# Mutating a nanobody against ketohydroxyglutarate aldolase

The target was ketohydroxyglutarate aldolase from the Terrabacteria group: MEDIGVIVTVDDAYLTRIAEVSAALRANGMHIDQALDDIGVITGSIAGTDSRSLANVEGVKAVEPERSFQLPPSDSPIQ

The starting nanobody, numbered sequentially along its chain, was: EVQLVESGGGLVQPGGSLRLSCAASGFTFSGSPMGWFRQAPGQEREFVALIGVDGDETDYEDSAKGRFTISRDNAKNTVYLQMNSLKPEDTGVYFCAAFGLDESVDRIITYWGQGTQVTVSS

Predicted structure:
Amino acid sequence: MEDIGVIVTVDDAYLTRIAEVSAALRANGMHIDQALDDIGVITGSIAGTDSRSLANVEGVKAVEPERSFQLPPSDSPIQ
Amino acid sequence: EVQLVESGGGLVQPGGSLRLSCAASGFTFSGSPMGWFRQAPGQEREFVALIGVDGDETDYEDSAKGRFTISRDNAKNTVYLQMNSLKPEDTGVYFCAAFGLDESVDRIITYWGQGTQVTVSS
């Protein structure tokens, strides 16, 4: 299973405990890239089959996939 | 009711070792990832180590890598933290944590023990 990028929004009541929320996310399989304390956002990646479980973690307000932009190969002919 | 009881803390000189234990009850231990956190006075609780349900997946905060080893014994409902090469900055109250499904609310809840004091001082 390939990892997907995710953006986790922390519940307002847990902003002073974001390190605890981050650890719970790690416990549920998230690899954390950044924890942005001021805005209550944790970014990282997780195996795609596990991403829904993050929303059930105490202190998590929302989990959204991180968008990726994919360009066509530069050498592709146009039809 | 979920209970986590830590033990094994104490006073040790820099360079010493301690082994922490956390006895768990009141939930399905084998289905719950487990972790250790620590809290120094005046600071927020910080992550130390994490172990997955099978014991195969472990993660450590950077300063603990190579010095601390987390392990679990599902037959005894116990998680351990072996701490070697202890430093004064490791001083704090160490908490056992369980990240388990609470079936009554269908959520993954973090359960905490009462903590055990670890003091590293010359």

All structures and binding effects came from computer models, not from measurements.

## Candidate 1: D59A and I108V

In this binder, D59A with I108V was predicted to reduce binding. In CDR2, D59 had only grazed target R26. In CDR3, I108 had rested against target N28, N56 and V57, its backbone hydrogen-bonded to the backbones of target N56 and E58. With both side chains shortened, the nanobody could not be placed reliably, and neither mutation could be singled out.

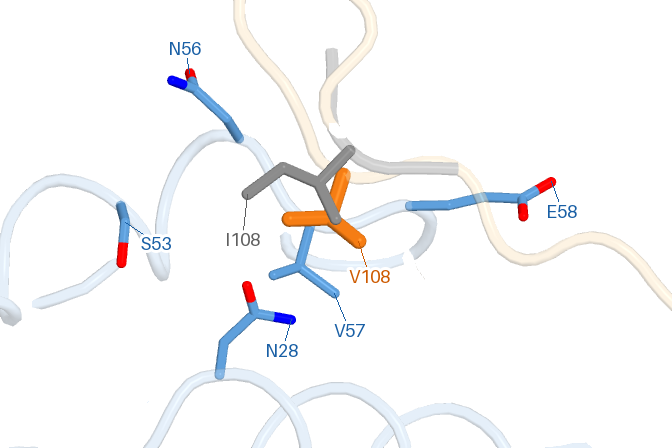
I108V, overlaid on the earlier pose near target N28, N56 and V57, with the old side chain gray, the new one orange and target residues blue. The close-ups each come from a single predicted structure, whose polar contacts are dashed; the text follows the consensus of the predictions, so the two can differ.

## Candidate 2: D59W, I108K and T110A

Together, D59W, I108K and T110A were likely detrimental to binding relative to the starting design. They added bulk beside target R26, put a charge where I108 had packed, and trimmed CDR3 residue T110, which had a backbone hydrogen bond with target E58. No dependable pose emerged to show which change mattered.

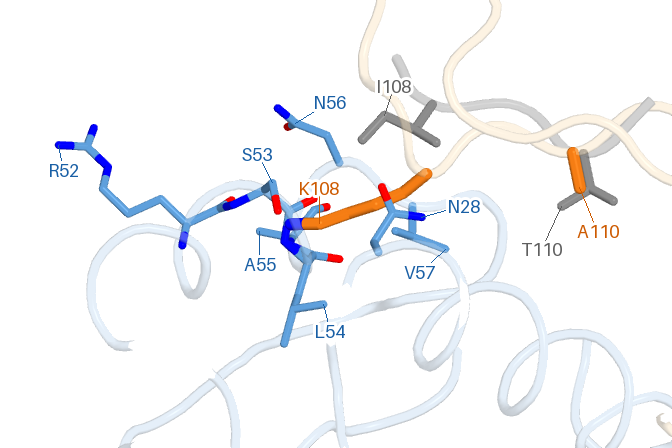
I108K and T110A, overlaid on the earlier pose, with target N28 and R52 through V57.

## Candidate 3: P33L and R107L

Judged against the starting design, P33L with R107L conferred diminished predicted binding. P33 in CDR1 had sat against target A27, while R107 in CDR3 had brushed target N56. The modelled complex was too uncertain to assign contacts to either leucine.

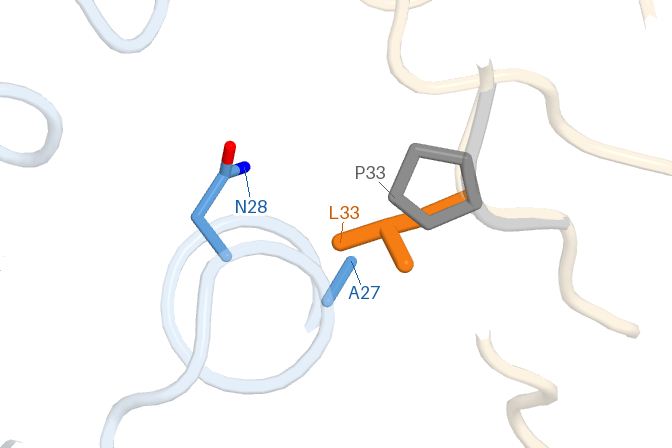
P33L, overlaid on the earlier pose beside target A27 and N28.

## Candidate 4: D59S

The D59S variant was expected to bind more weakly than the starting design. Its placement was unresolved. Although D59 had made little contact with target R26, charges attract at a distance, so neutral serine may have given up a useful pull toward the arginine.

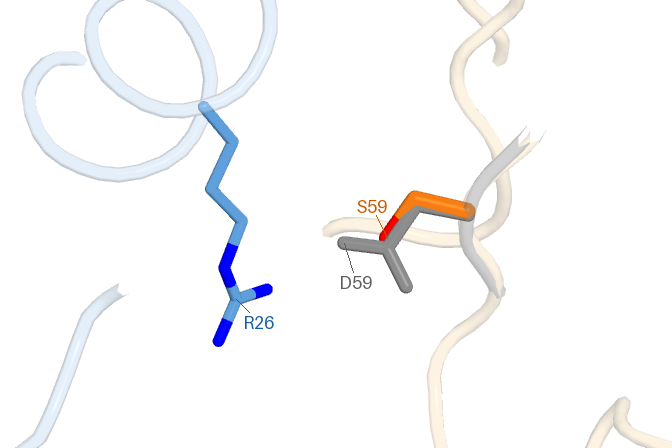
D59S, overlaid on the earlier pose beside target R26.

## Candidate 5: T110K

T110K reduced computed binding. Lysine could in principle have preserved the backbone hydrogen bond with target E58 and added a complementary charge, yet no convincing pose resulted. One possibility was that threonine, which favors an extended backbone, helped shape this stretch of CDR3.

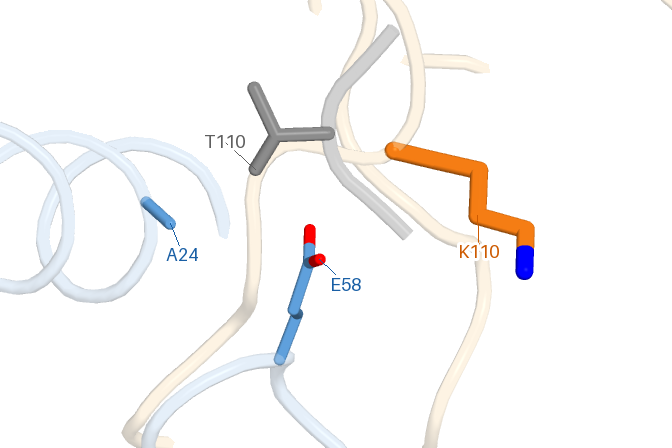
T110K, overlaid on the earlier pose with target A24 and E58.

## Candidate 6: P33M

P33M was likely detrimental to binding relative to the starting design. Proline had met target A27, whereas the methionine variant had no well-defined placement. Both this and the earlier leucine variant were consistent with a preference for a compact, rigid residue here.

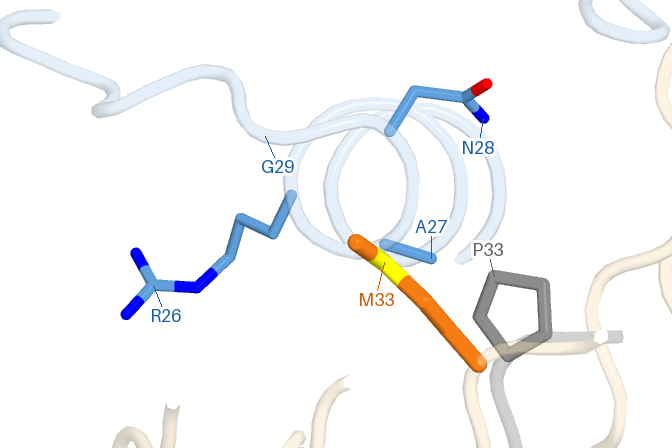
P33M with target R26 through G29.

## Candidate 7: R107S

Judged against the starting design, R107S conferred essentially no change in predicted binding. The glancing contact between R107 and target N56 therefore seemed dispensable, although the serine variant's pose was uncertain. The starting design remained the current lead.

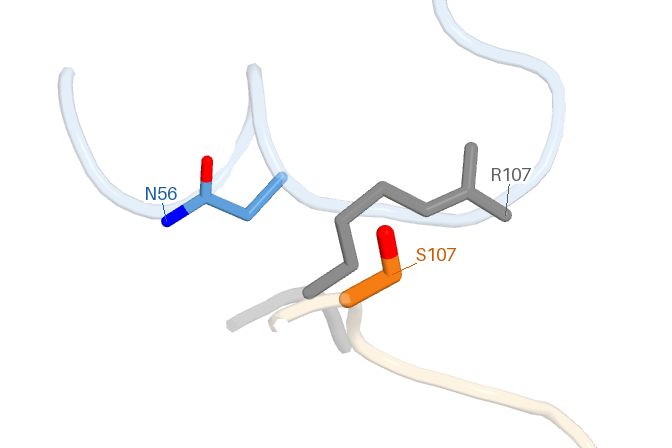
R107S beside target N56.

## Candidate 8: F99Y

The F99Y variant was expected to bind more tightly, and it became the current lead. In CDR3, F99 had covered target A23, A24 and A27, a helical patch whose small side chains leave room for a broad ring. Tyrosine retained the contacts with target A24 and A27. Its hydroxyl showed no hydrogen bond to the target, so the contacts did not explain the gain.

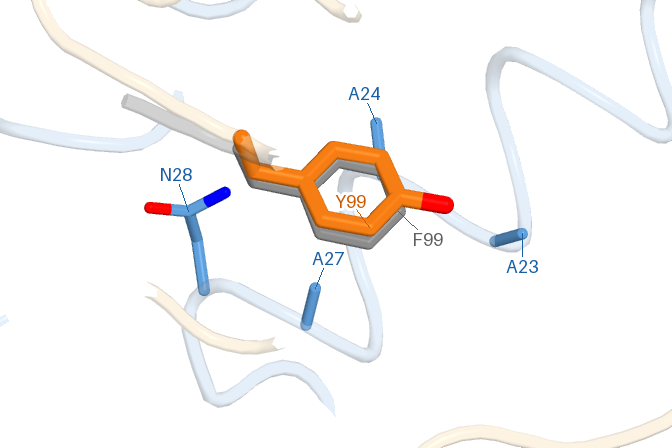
F99Y with target A23, A24, A27 and N28.

## Candidate 9: G55P, R107I and I109K

In this binder, G55P, R107I and I109K together boosted predicted binding, and all were carried forward. In the F99Y lead, R107 had hydrogen-bonded to the backbone of target V57 and V60. Isoleucine instead packed against target E58, while K109 only grazed that glutamate, on which I109 had rested.

Position 55 in CDR2 had no persistent target contact before or after. Loop stiffening by proline, new packing by isoleucine and charge attraction by lysine were all plausible, but could not be separated.

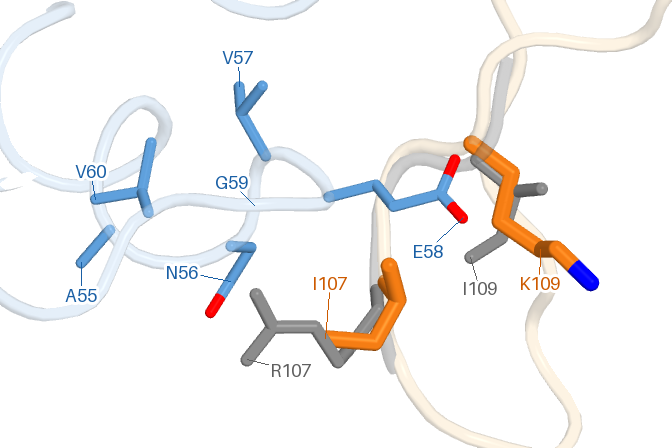
R107I and I109K with target A55 through V60.

## Candidate 10: G52Q and G100I

G52Q with G100I was likely beneficial for binding relative to the current lead, and both were kept. Neither glycine had engaged the target consistently. Q52 reached from CDR2 to hydrogen-bond with the backbone of target R26 and lie against A27, while I100 in CDR3 still made no lasting contact. Packing against target N56 also passed from binder I108 to I107. The glutamine offered the more visible explanation, but I100 might have helped by shaping its loop.

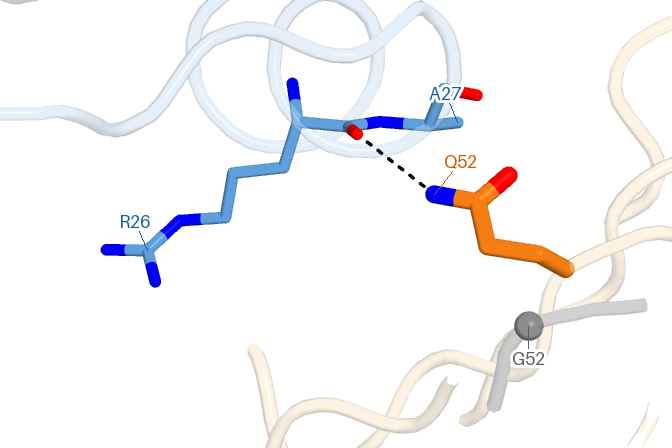
G52Q with target R26 and A27.

## Candidate 11: Y99F

Judged against the current lead, Y99F conferred greatly diminished predicted binding. Both rings covered target A23, A24 and A27 in this background. Elsewhere, binder I108 lost its packing against target N28, and Q52 gained a hydrogen bond to the backbone of target A27. The reversion again pointed to the value of the hydroxyl, though the ring's own contacts gave no reason for it.

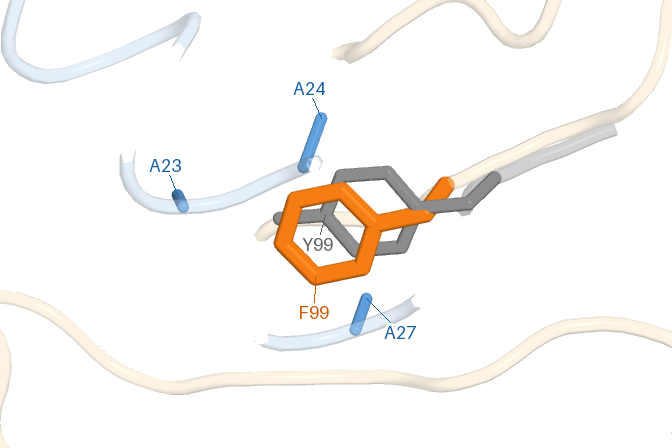
Y99F with target A23, A24 and A27.

## Candidate 12: I108N

The I108N variant was expected to bind far more weakly than the current lead. I108 had lain against target N28 and V57 while pairing its backbone with target N56 and E58. The asparagine variant could not be positioned with confidence, perhaps because a small polar amide offered too little packing surface.

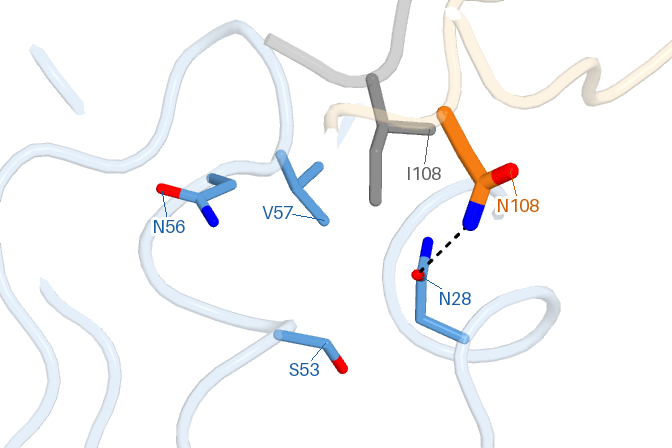
I108N with target N28, S53, N56 and V57.

## Candidate 13: I107N

In this binder, I107N reduced modelled binding. Isoleucine had packed against target N56 and E58, whereas asparagine only skimmed N56, V57 and E58. Even polar residues offer carbon atoms to pack against, and the branched hydrocarbon apparently used that surface better.

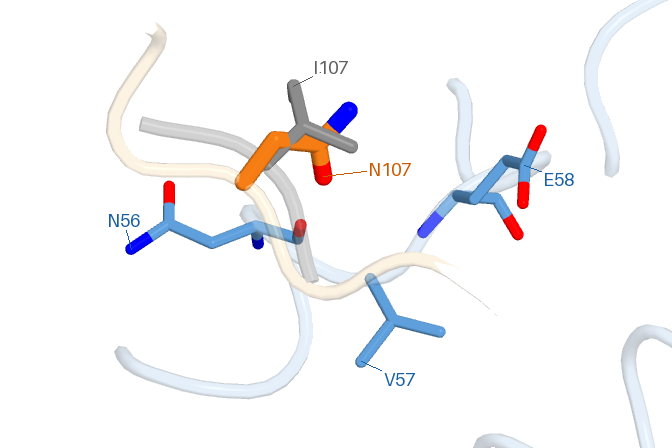
I107N with target N56, V57 and E58.

## Candidate 14: I108Y

I108Y was likely beneficial for binding, and this candidate became the current lead. The isoleucine's backbone pairing with target N56 and E58 and its contact with V57 disappeared. Tyrosine engaged target N28 through both packing and a backbone hydrogen bond.

The rest of CDR3 adjusted. V105 gained packing and a backbone hydrogen bond with target N56, I107 gained contact with target S53, and both I107 and T110 let go of target E58. The benefit may thus have come from reseating the loop as much as from the ring itself.

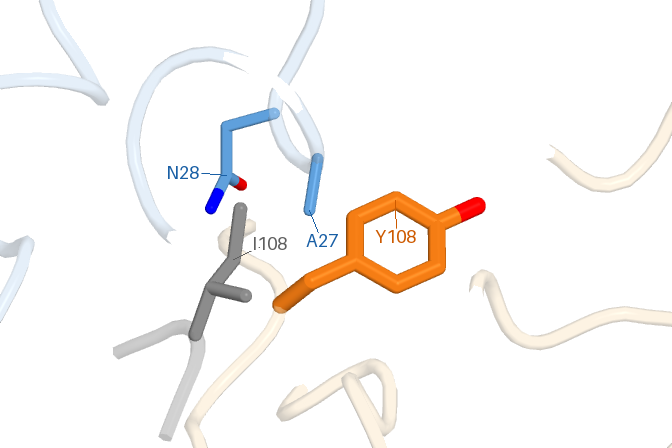
I108Y beside target A27 and N28, with the old binder overlaid on the new pose.

## Candidate 15: Y108L

Judged against the current lead, Y108L conferred sharply diminished computed binding. Leucine restored the isoleucine-like arrangement, touching target N28 and V57 and pairing with the backbone of N56 and E58. Binder I107 and T110 returned to target E58, while V105 lost target N56 and framework E44 lost target T16. This suggested that an aliphatic side chain did not support the arrangement seen with tyrosine.

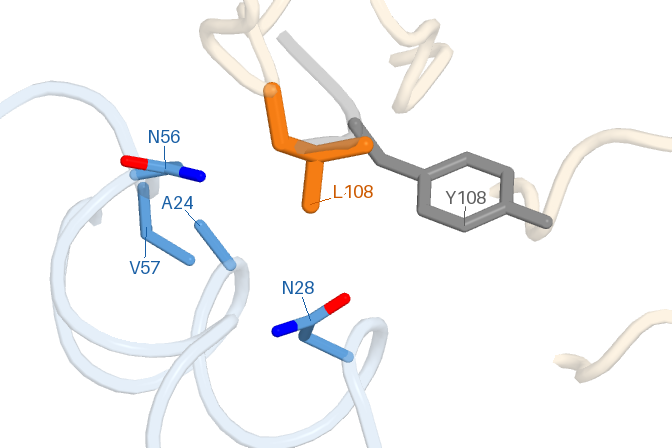
Y108L with target A24, N28, N56 and V57, the old binder overlaid on the new pose.

## Candidate 16: Q52G, D106N and Y108F

The variant carrying Q52G, D106N and Y108F was expected to bind more weakly than the current lead. Phenylalanine kept both the packing and the backbone hydrogen bond at target N28, so these did not need the hydroxyl. However, G52 lost the bond to the backbone of target R26, and N106 in CDR3 only grazed target S53, with which D106 had formed a backbone hydrogen bond. Any of the mutations could have contributed.

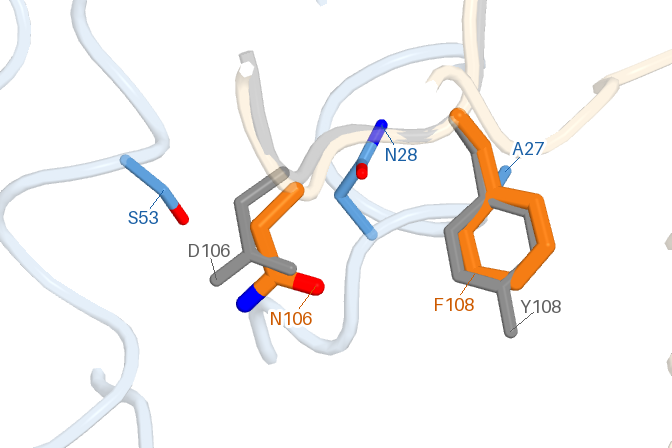
Y108F and D106N with target A27, N28 and S53.

## Candidate 17: D106N

Alone, D106N did not appreciably alter predicted binding, and it was not kept. The backbone hydrogen bond with target S53 again faded to a light touch, while binder D59 gained a salt bridge with target R26. Either the lost bond mattered little or the bridge compensated. The previous candidate's decline therefore more probably involved Q52G, Y108F or both.

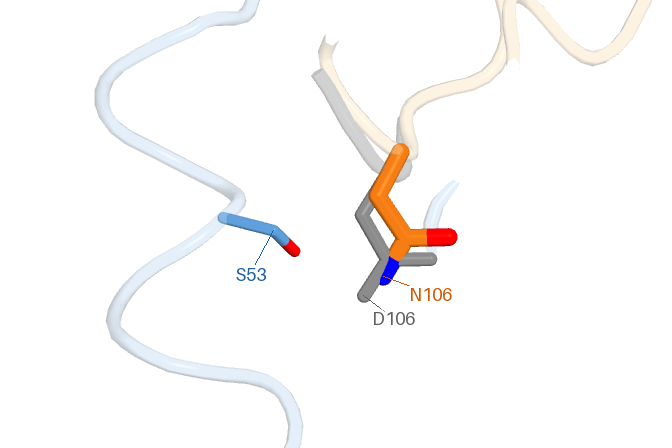
D106N beside target S53.

## Candidate 18: L50E, Y99E and D106Q

Together, L50E, Y99E and D106Q were likely very detrimental to binding relative to the current lead. L50 in CDR2 had leaned on target R26 and A27, Y99 had covered the target's alanine patch, and D106 had bonded with target S53. No trustworthy pose remained. Burying glutamates against a largely nonpolar surface was a plausible cost, though none of these mutations was tested alone.

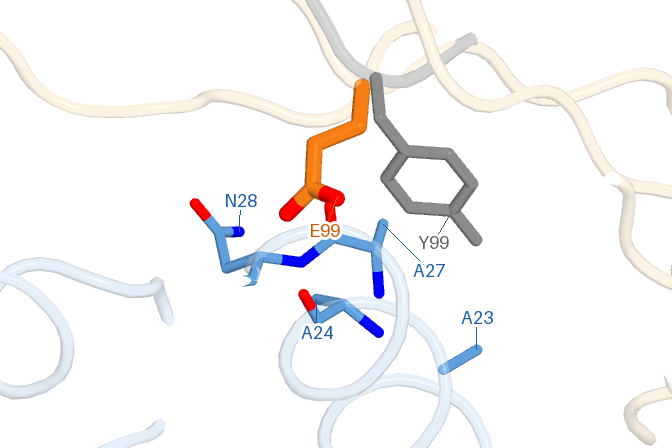
Y99E, overlaid on the earlier pose with target A23, A24, A27 and N28.

## The final design

Candidate 14 was the best overall, with far better predicted binding than the start. It carried G52Q, G55P, F99Y, G100I, R107I, I108Y and I109K, and its interface was modelled with confidence.

Its sequence was: EVQLVESGGGLVQPGGSLRLSCAASGFTFSGSPMGWFRQAPGQEREFVALIQVDPDETDYEDSAKGRFTISRDNAKNTVYLQMNSLKPEDTGVYFCAAYILDESVDIYKTYWGQGTQVTVSS

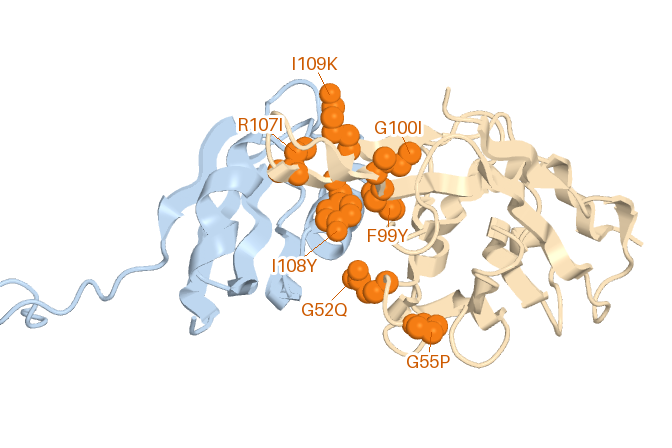
The whole final complex, with the target pale blue, the binder pale orange and side chains that differ from the start as orange spheres.

## What this target wants from a binder

The predictions favored nonpolar and aromatic cover for the target's helical face from A19 to N28. Binder P33, L50 and Y99 converged on target A27, while framework F37, F47 and W112 covered the area around target A19, E20 and A23. Tyrosine was clearly preferred to phenylalanine at binder position 99. Beside target R26, the favored residues were an acidic D59 and a Q52 long enough to reach the backbone, although the glutamine was never tested alone.

Further along CDR3, the predictions favored tyrosine at 108 against target N28 and a hydrophobic I107 against target S53, N56 and V57. Binder V105 and D106 added backbone hydrogen bonds, and position 106 tolerated asparagine.

The models argued against asparagine at binder positions 107 or 108, an aliphatic replacement for Y108 and, in the starting background, P33M, D59S and T110K. Evidence against charges at 50, 99 and 108 came only from combined mutations. Backbone pairing with target E58 did not need preserving, since the best predicted design did without it.